# Reading a minibinder interface on lumazine synthase

The surface this binder covers is made of helices and neighbouring loops, with aromatic and aliphatic side chains lying among charged ones. It belongs to a bacterial 6,7-dimethyl-8-ribityllumazine synthase, an enzyme of riboflavin biosynthesis. The binder is a 68-residue miniprotein that lays two helices against it.

Target sequence: MKRKLQRSLNGKGKRIAIVASRFNDFITKELLKGCLEELKKCGVKDRDITVAWVPGSFEIPVVALRFAQKKKVDAVICLGAIIRGETIHFDLVAYAAAYGIEEVAIKTNKPIIFGVLATETVDQAYKRCGIKGNDNKGRDCACSAVEMADLISKL

Starting binder sequence: GREEVEEYVRYYEKMYKRLVKFAAERVKSGRMTPEEAARALREFREHFLEVLRELIEEAEEEEEEEEN

The predicted pose of the binder on its target:
């Protein structure tokens, strides 16, 4: 007889850390807004949310690791925006962020949610962060964090 | 603090080695010229040094506050 784990968006009792990049902060601020709103809808208390701002997306993994190593942190959400053409090293930063965030997840066995936008244009980022339309990647990340934190607690 | 500075340096050292390999592959595939790769790596290093300077200054301020 096989039982499947139940999916849950119940954030009560979950402690969430958020690492947000100041580079392209006008986009990251909207990602954070959607993320915080959704975490609250899921029942995560303000006192259980910690936000750290970092200079750029390259700095996200090292700070995420510090949070993920704390026993009292159930999930880490990483928010940022990298847009092609703003710096010559766009590809390097996008690679470093993605690789580094994945490494944190593997090393700590905790949900590390990837919410770093890497887009070809600013307009694409606007559509993903709620400036244009109803989509907000930060909101999606909050849902994923709560779902994964609950799933991990049941394993 | 000083621990945070040391962690950032170790993280940078490991990631930089990977970025050099990544840039080399992009040159090999024609997605970057050697000159573009060199400039991108140089600009990445300059970013690191600027953040590192800020972290060192913060660590020094924290030590002064703890001594007071």
């Amino acid at each position: 007889m096989k039982r499947k784990l139940q999916r849950s968006l119940n954030g009560k009792g979950k402690r969430i850390a958020i690492v947000a990049s100041r580079f392209n902060d006008f986009i990251t601020k909207e990602l954070l807004k959607g993320c915080l709103e959704e975490l609250k809808k899921c029942g995560v208390k303000d006192r259980d949310i910690t936000v750290a701002w970092v200079p750029g997306s390259f700095e996200i993994p090292v700070v995420a690791l510090r949070f993920a190593q704390k026993k009292k942190v159930d999930a880490v959400i990483c928010l940022g925006a990298i847009i092609r053409g703003e710096t010559i090293h766009f590809d390097l930063v996008a690679y470093a962020a993605a690789y580094g965030i994945e490494e944190v997840a593997i090393k700590t066995n905790k949900p590390i949610i990837f919410g770093v936008l890497a887009t070809e244009t600013v307009d694409q980022a606007y559509k993903r962060c709620g400036i244009k339309g109803n989509d907000n990647k930060g909101r999606d990340c909050a849902c994923s964090a709560v779902e994964m934190a609950d799933l991990i607690s049941k394993l | 603090g000083r621990e945070e500075v040391e962690e950032y340096v170790r993280y940078y050292e490991k990631m930089y080695k990977r970025l050099v390999k990544f840039a080399a592959e992009r040159v090999k595939s024609g997605r970057m010229t050697p000159e573009e790769a060199a400039r991108a790596l140089r600009e990445f290093r300059e970013h690191f040094l600027e953040v590192l300077r800020e972290l060192i200054e913060e660590a020094e301020e924290e030590e002064e506050e703890e001594e007071n």

Every structure and outcome described here comes from prediction, and none has been measured. Each design is made from the running best and compared with it, beginning with the starting binder.

## 1. M15I

What happens when Met15, in the binder's first helix, becomes isoleucine?

The modelled interaction gets much weaker, and the starting binder remains the running best. Met15 rests against the target's Phe58, Ala96 and Tyr99, whereas the variant cannot be placed with confidence. Isoleucine is also hydrophobic, but it is shorter and branches next to the backbone, so it probably cannot follow methionine's path among these residues.

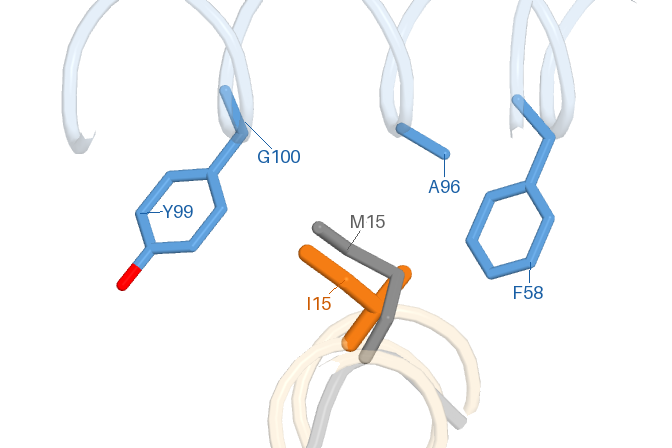
M15I beside target Phe58, Ala96, Tyr99 and Gly100, with the old side chain gray, the new one orange and target residues blue. Throughout, dashed lines are the polar contacts of just the one model drawn; a bond that most other predictions lack is treated as absent in the text.

## 2. E7S

How does serine fare in place of the binder's Glu7, in the first helix?

The predicted effect is neutral, and the mutation is not kept. Glu7 leans on the target's Arg66 and forms a salt bridge with it, while Ser7 only grazes Val62. The glutamate's charge pair apparently brings little net benefit, perhaps because water competes for both partners.

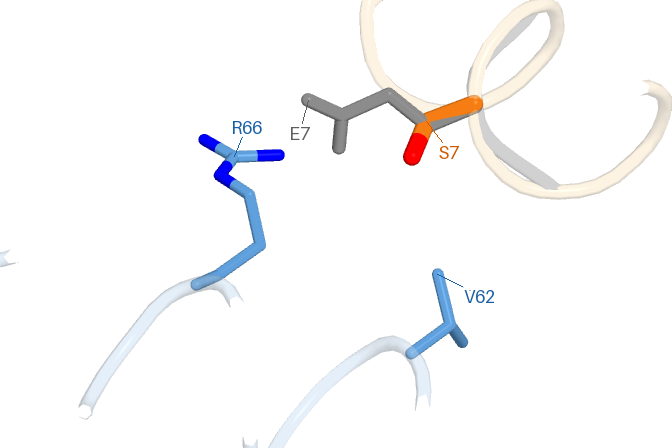
E7S with target Val62 and Arg66.

## 3. E7D

What if the same binder glutamate becomes aspartate?

This design is expected to be a stronger binder, and it becomes the running best. Asp7 keeps the salt bridge to the target's Arg66 but gives up the glutamate's packing against it. Since serine matches glutamate, merely having a bridge cannot explain the gain. The shorter acid may pair with better geometry or lose less freedom in doing so.

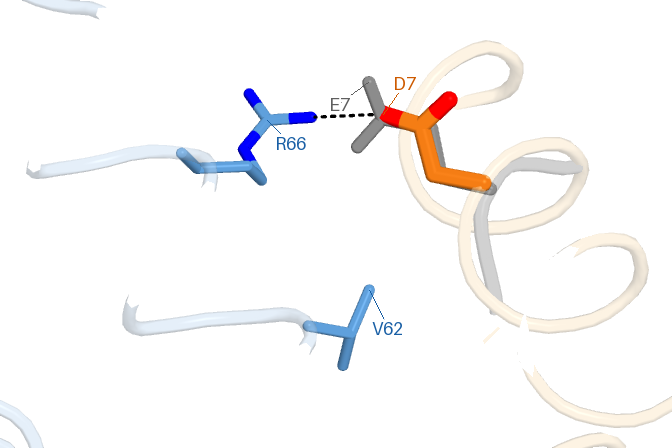
E7D with target Val62 and Arg66.

## 4. F44M

With Asp7 in place, what comes of changing Phe44, in the binder's second helix, to methionine?

The modelled interaction gets much stronger, and the running best now carries E7D and F44M. In the preceding design, Phe44 lies against the target's Phe58. Met44 keeps that contact and also reaches His89, Leu92 and Val93.

A flexible chain can probably settle among these residues better than a rigid ring. The gain comes even though binder Tyr8 loses its packing with target Phe58, and binder Leu19 its packing with target Tyr95.

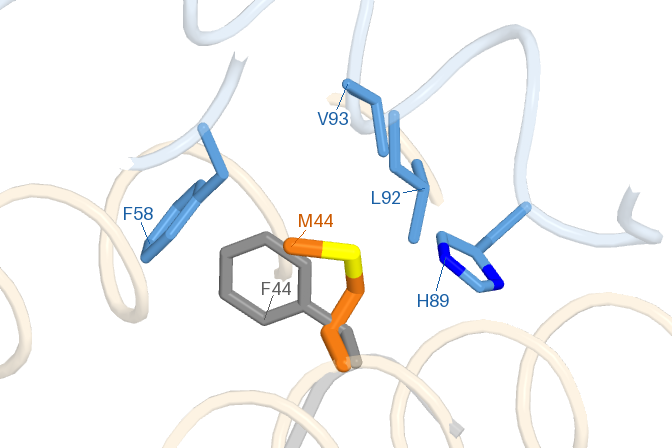
F44M with target Phe58, His89, Leu92 and Val93.

## 5. M32W

Met32 sits in the loop between the binder's helices, so what does tryptophan do there?

By the score, the design is level with the running best and is not adopted. Met32 just brushes the target's Asp91, while Trp32 lies against Ile88, Asp91 and Leu92. Binder Ala40 also gains contact with target Ile88, and binder Glu43 a hydrogen bond to target Thr87.

In exchange, target Asp91 loses its packing with binder Phe22 and its salt bridge with binder Arg26, and Ala40 leaves target His89. The gains and losses seem to cancel.

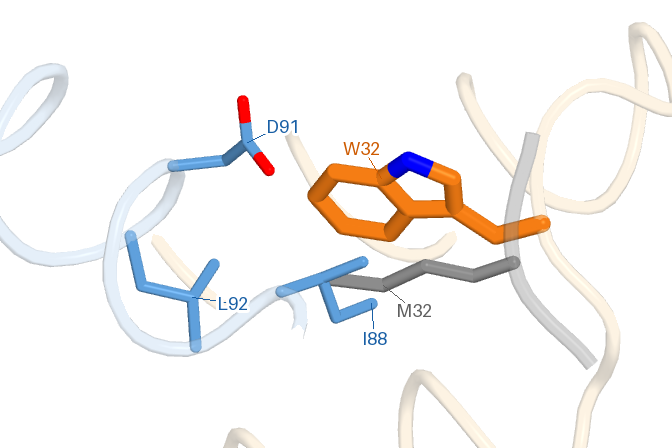
M32W with target Ile88, Asp91 and Leu92.

## 6. E3R

What follows from reversing the charge of Glu3, near the start of the binder's first helix?

Predicted binding hardly moves, and Glu3 stays. Both glutamate and arginine make only glancing contact with the target's Arg66. Two arginines might be expected to repel, but flexible side chains at the edge of an interface can probably keep their charges apart.

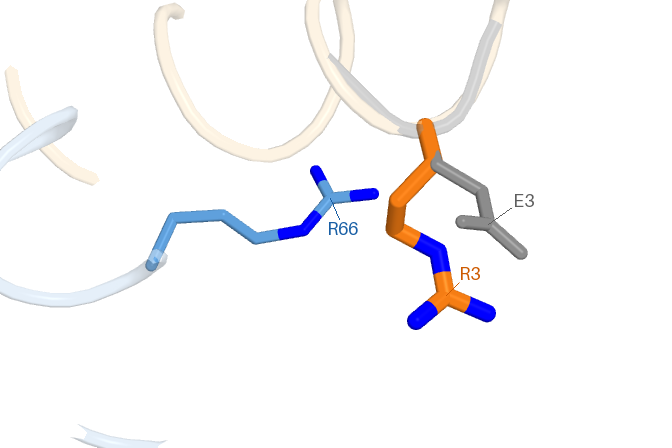
E3R with target Arg66.

## 7. R39Q

How does the model respond to glutamine at Arg39, in the binder's second helix?

It finds the design about as likely to bind, so the running best stands. Gln39 rests on the target's Ile88 as arginine does, and binder Glu36 and Ala40 now touch Ile88 too, without a clear benefit. Isoleucine offers no partner for a charge, so the contact plausibly depends on the side chain's carbon atoms.

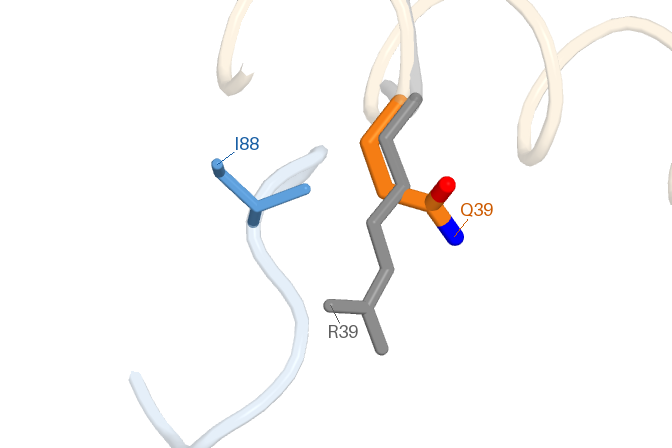
R39Q with target Ile88.

## 8. A37G

What is the effect of trimming the binder's Ala37, in the second helix, to glycine?

The predicted effect is negligible, and the mutation is dropped. Neither residue has a lasting contact with the target, although nearby binder Ala40 picks up target Ile88. Glycine generally makes helices less stable, but no such cost is evident in this comparison.

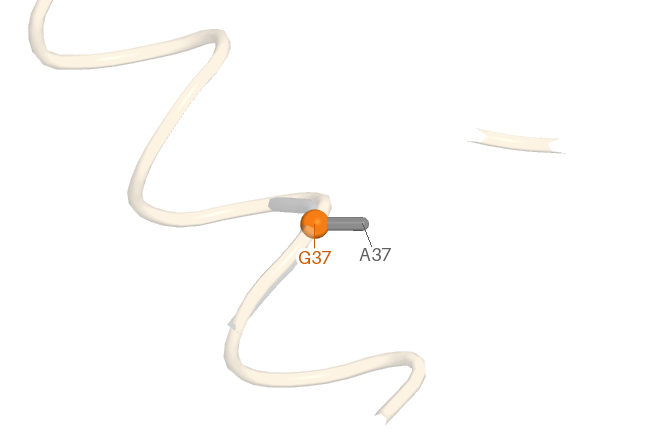
A37G, with no target residue close enough to be drawn.

## 9. R26L

Late in the binder's first helix, what happens if Arg26 becomes leucine?

The modelled interaction is neither stronger nor weaker, and Arg26 is retained. Arginine lies against the target's Asp91 and forms a salt bridge with it, whereas leucine scarcely reaches it. Binder Glu36 and Ala40 meanwhile gain contact with target Ile88. Either the bridge is worth little or those new contacts make up for it.

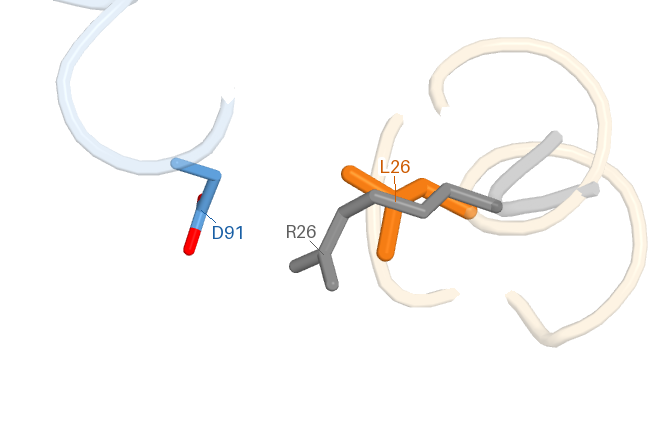
R26L with target Asp91.

## 10. E3D

Back at the binder's Glu3, what does aspartate do?

The design ties with the running best by the score and is set aside. Asp3 turns a faint contact with the target's Arg66 into a salt bridge. Binder Asp7 already pairs with that arginine, so another acid may add little. With arginine also tolerated, this position seems indifferent to charge.

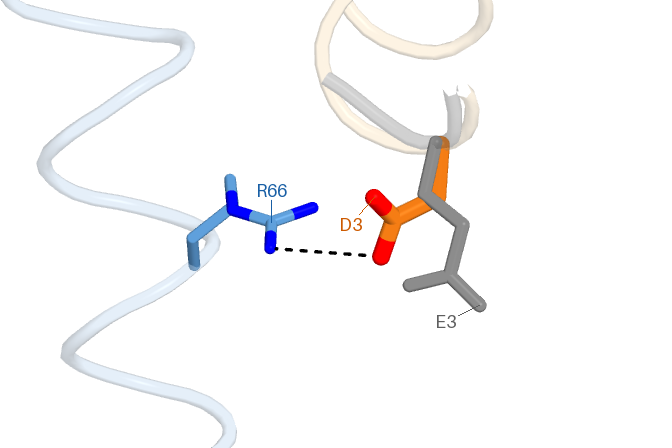
E3D with target Arg66.

## 11. N68G

What comes of replacing the binder's last residue, Asn68, with glycine?

Expected binding is essentially unchanged, and the running best stays. Neither asparagine nor glycine holds any steady contact with the target from this terminal position, which probably leaves the mutation little to influence.

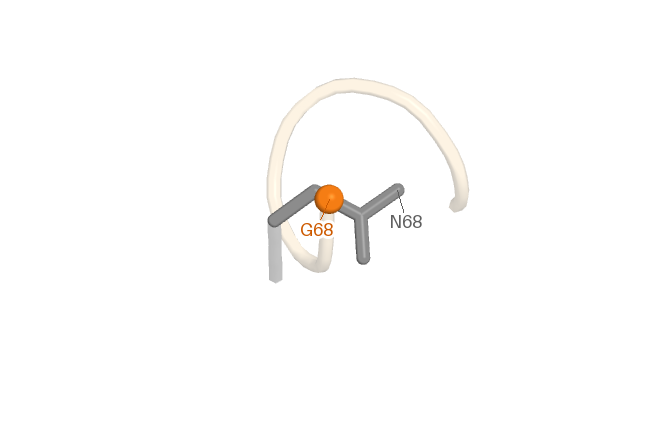
N68G, with no target residue near enough to show.

## 12. R39H

How does histidine compare with the binder's Arg39?

The model rates the two as comparable, and arginine stays. His39 preserves the contact with the target's Ile88. Arginine, glutamine and histidine differ in charge and shape yet all serve, suggesting that this contact places few demands on the side chain.

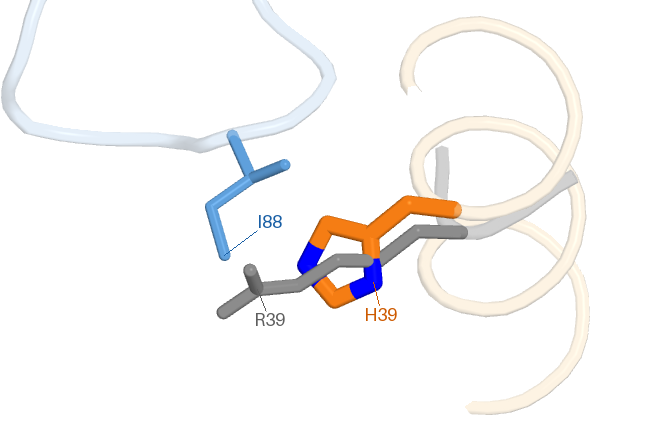
R39H with target Ile88.

## 13. A40F

What happens when Ala40, in the binder's second helix, grows into phenylalanine?

By the model, the design is far less likely to bind, and it is discarded. Ala40 sits against the target's His89 and Leu92, but with Phe40 no reliable arrangement of the complex emerges. Where a methyl group already reaches the target, a ring probably has no room and keeps the surfaces apart.

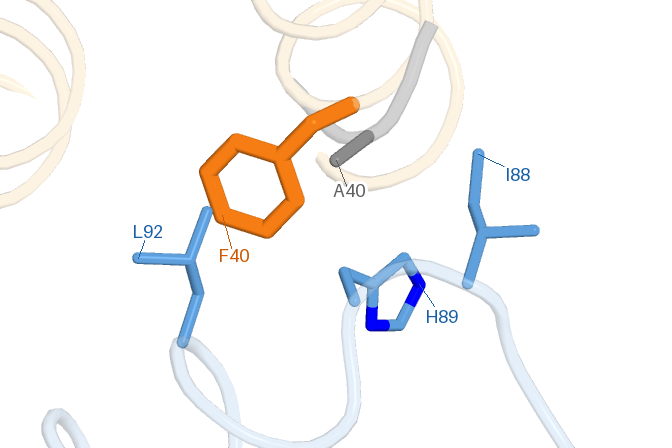
A40F with target Ile88, His89 and Leu92.

## 14. E43Q

What if Glu43, in the binder's second helix, becomes glutamine?

The predicted effect is close to nil, so the mutation is not carried forward. Both residues lie against the target's Ile88 and His89 and form a hydrogen bond with His89. The amide has similar reach and can still make that bond, so the negative charge appears unnecessary.

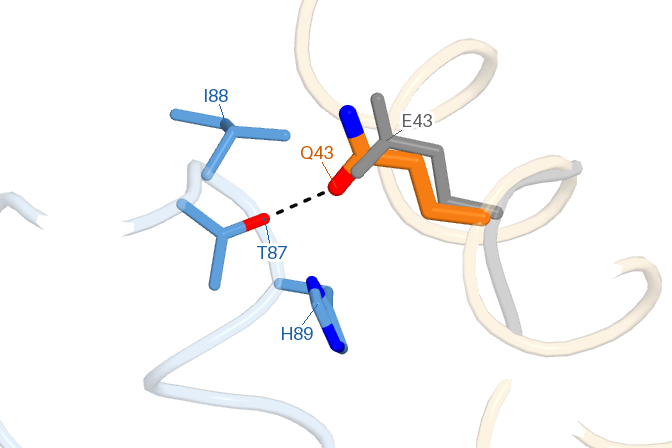
E43Q with target Thr87, Ile88 and His89.

## 15. Y8R

How does arginine fare in place of Tyr8, in the binder's first helix?

This design is expected to be a much weaker binder, and Tyr8 stays. Tyrosine rests against the target's Glu59 and makes a hydrogen bond to it, while the variant's placement is too uncertain to interpret. Arginine could in principle pair with Glu59, but opposite charge apparently cannot replace a polar group held in position by a rigid ring.

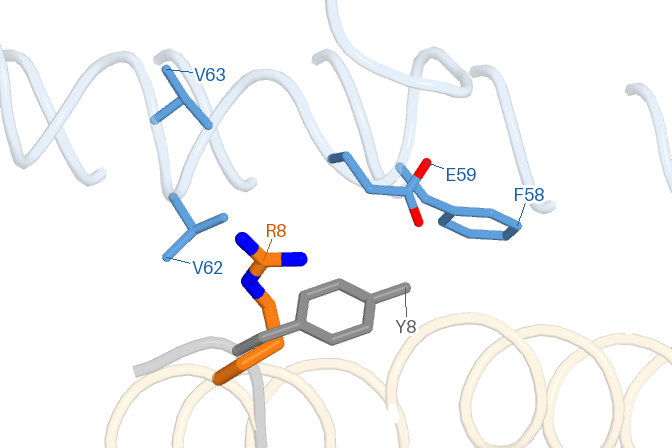
Y8R with target Phe58, Glu59, Val62 and Val63.

## 16. Y8F

What does phenylalanine do at the same binder position?

The design is far inferior by the score, leaving the running best untouched. Phenylalanine keeps the ring but lacks the hydroxyl that bonds to the target's Glu59, and the model again finds no dependable placement. Together, the Tyr8 variants suggest that the site needs both the ring and its hydroxyl.

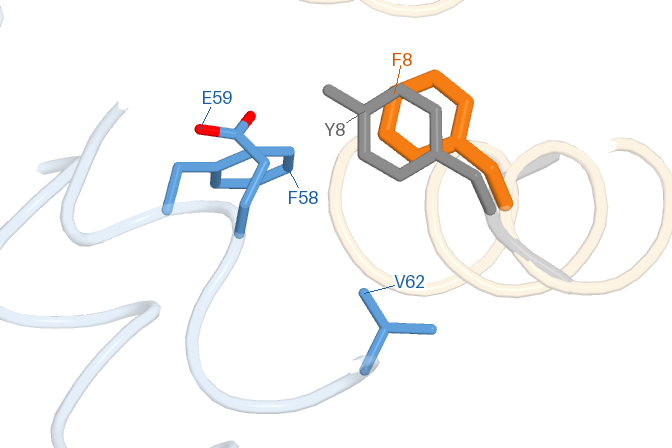
Y8F, laid onto the earlier design's pose, with target Phe58, Glu59 and Val62.

## 17. F22Y

What results when Phe22, in the binder's first helix, becomes tyrosine?

The modelled interaction holds steady, and Phe22 is kept. Either ring lies against the target's Asp91, Leu92 and Tyr95, and the added hydroxyl makes no new hydrogen bond to the target. Here the ring seems to do the work.

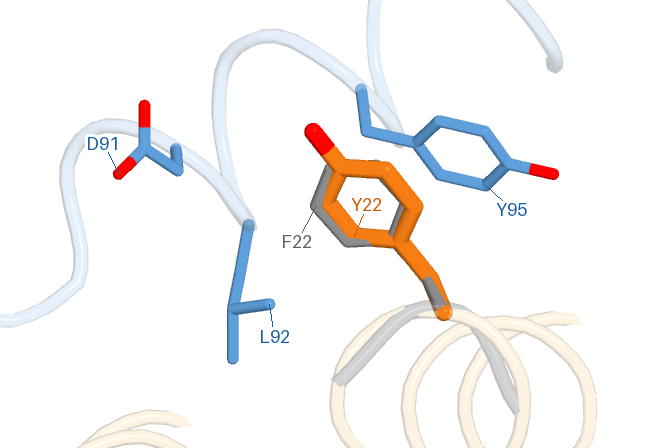
F22Y with target Asp91, Leu92 and Tyr95.

## 18. L19W

How does tryptophan perform at Leu19, in the binder's first helix?

The predicted effect is negative, so Leu19 remains. Leucine contacts the target's Leu92, while Trp19 also reaches Phe58 and Ala96 and makes a hydrogen bond to the Leu92 backbone. Elsewhere, binder Tyr8 regains target Phe58, binder Met15 meets target Tyr95, and binder Lys14 forms a salt bridge with target Glu103.

These added contacts do not explain the decline. The bulky ring may crowd the interface or strain the binder.

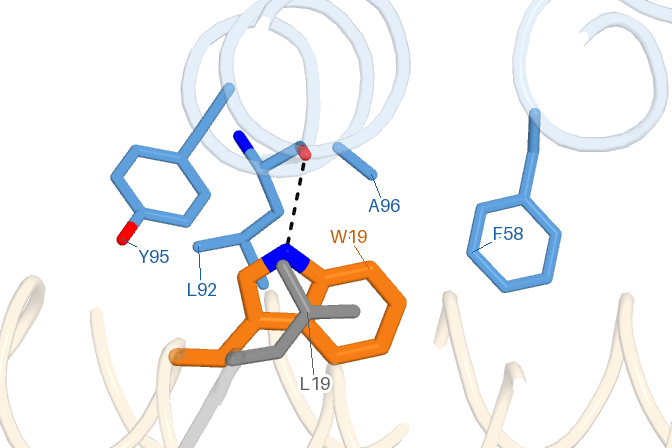
L19W with target Phe58, Leu92, Tyr95 and Ala96.

## The overall best design

The best design carries E7D and F44M. It is far superior to the starting binder by the score, and its interface is predicted with confidence.

Final binder sequence: GREEVEDYVRYYEKMYKRLVKFAAERVKSGRMTPEEAARALREMREHFLEVLRELIEEAEEEEEEEEN

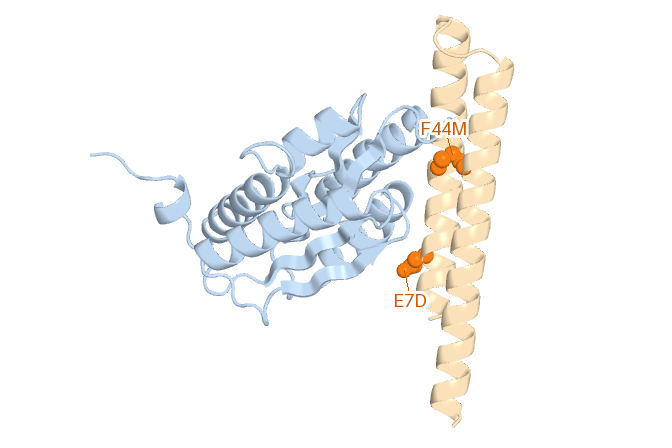
The whole final complex, with the target pale blue, the binder pale orange and the side chains changed by E7D and F44M as orange spheres.

## What this target wants from a binder

The predictions favor a close hydrophobic fit around the target's Phe58 and Leu92. On the binder, that means flexible methionines at positions 15 and 44, a moderate side chain such as leucine at 19, and a small one such as alanine at 40. Either phenylalanine or tyrosine serves at 22. Binder Tyr11, Tyr12, Arg18, Leu41, His47 and Val51 also contact the target, but their preferences are untested.

Among polar contacts, the model favors binder Tyr8 bonded to target Glu59 and the short acid Asp7 facing target Arg66. Binder positions 3, 26, 32, 37, 39, 43 and 68 accept the substitutions tried with little predicted effect.

The predictions argue against isoleucine at binder position 15, large rings at 19 or 40, and giving up either the ring or the hydroxyl of Tyr8. On this surface, they favor a side chain that fits its space over one that simply adds contacts.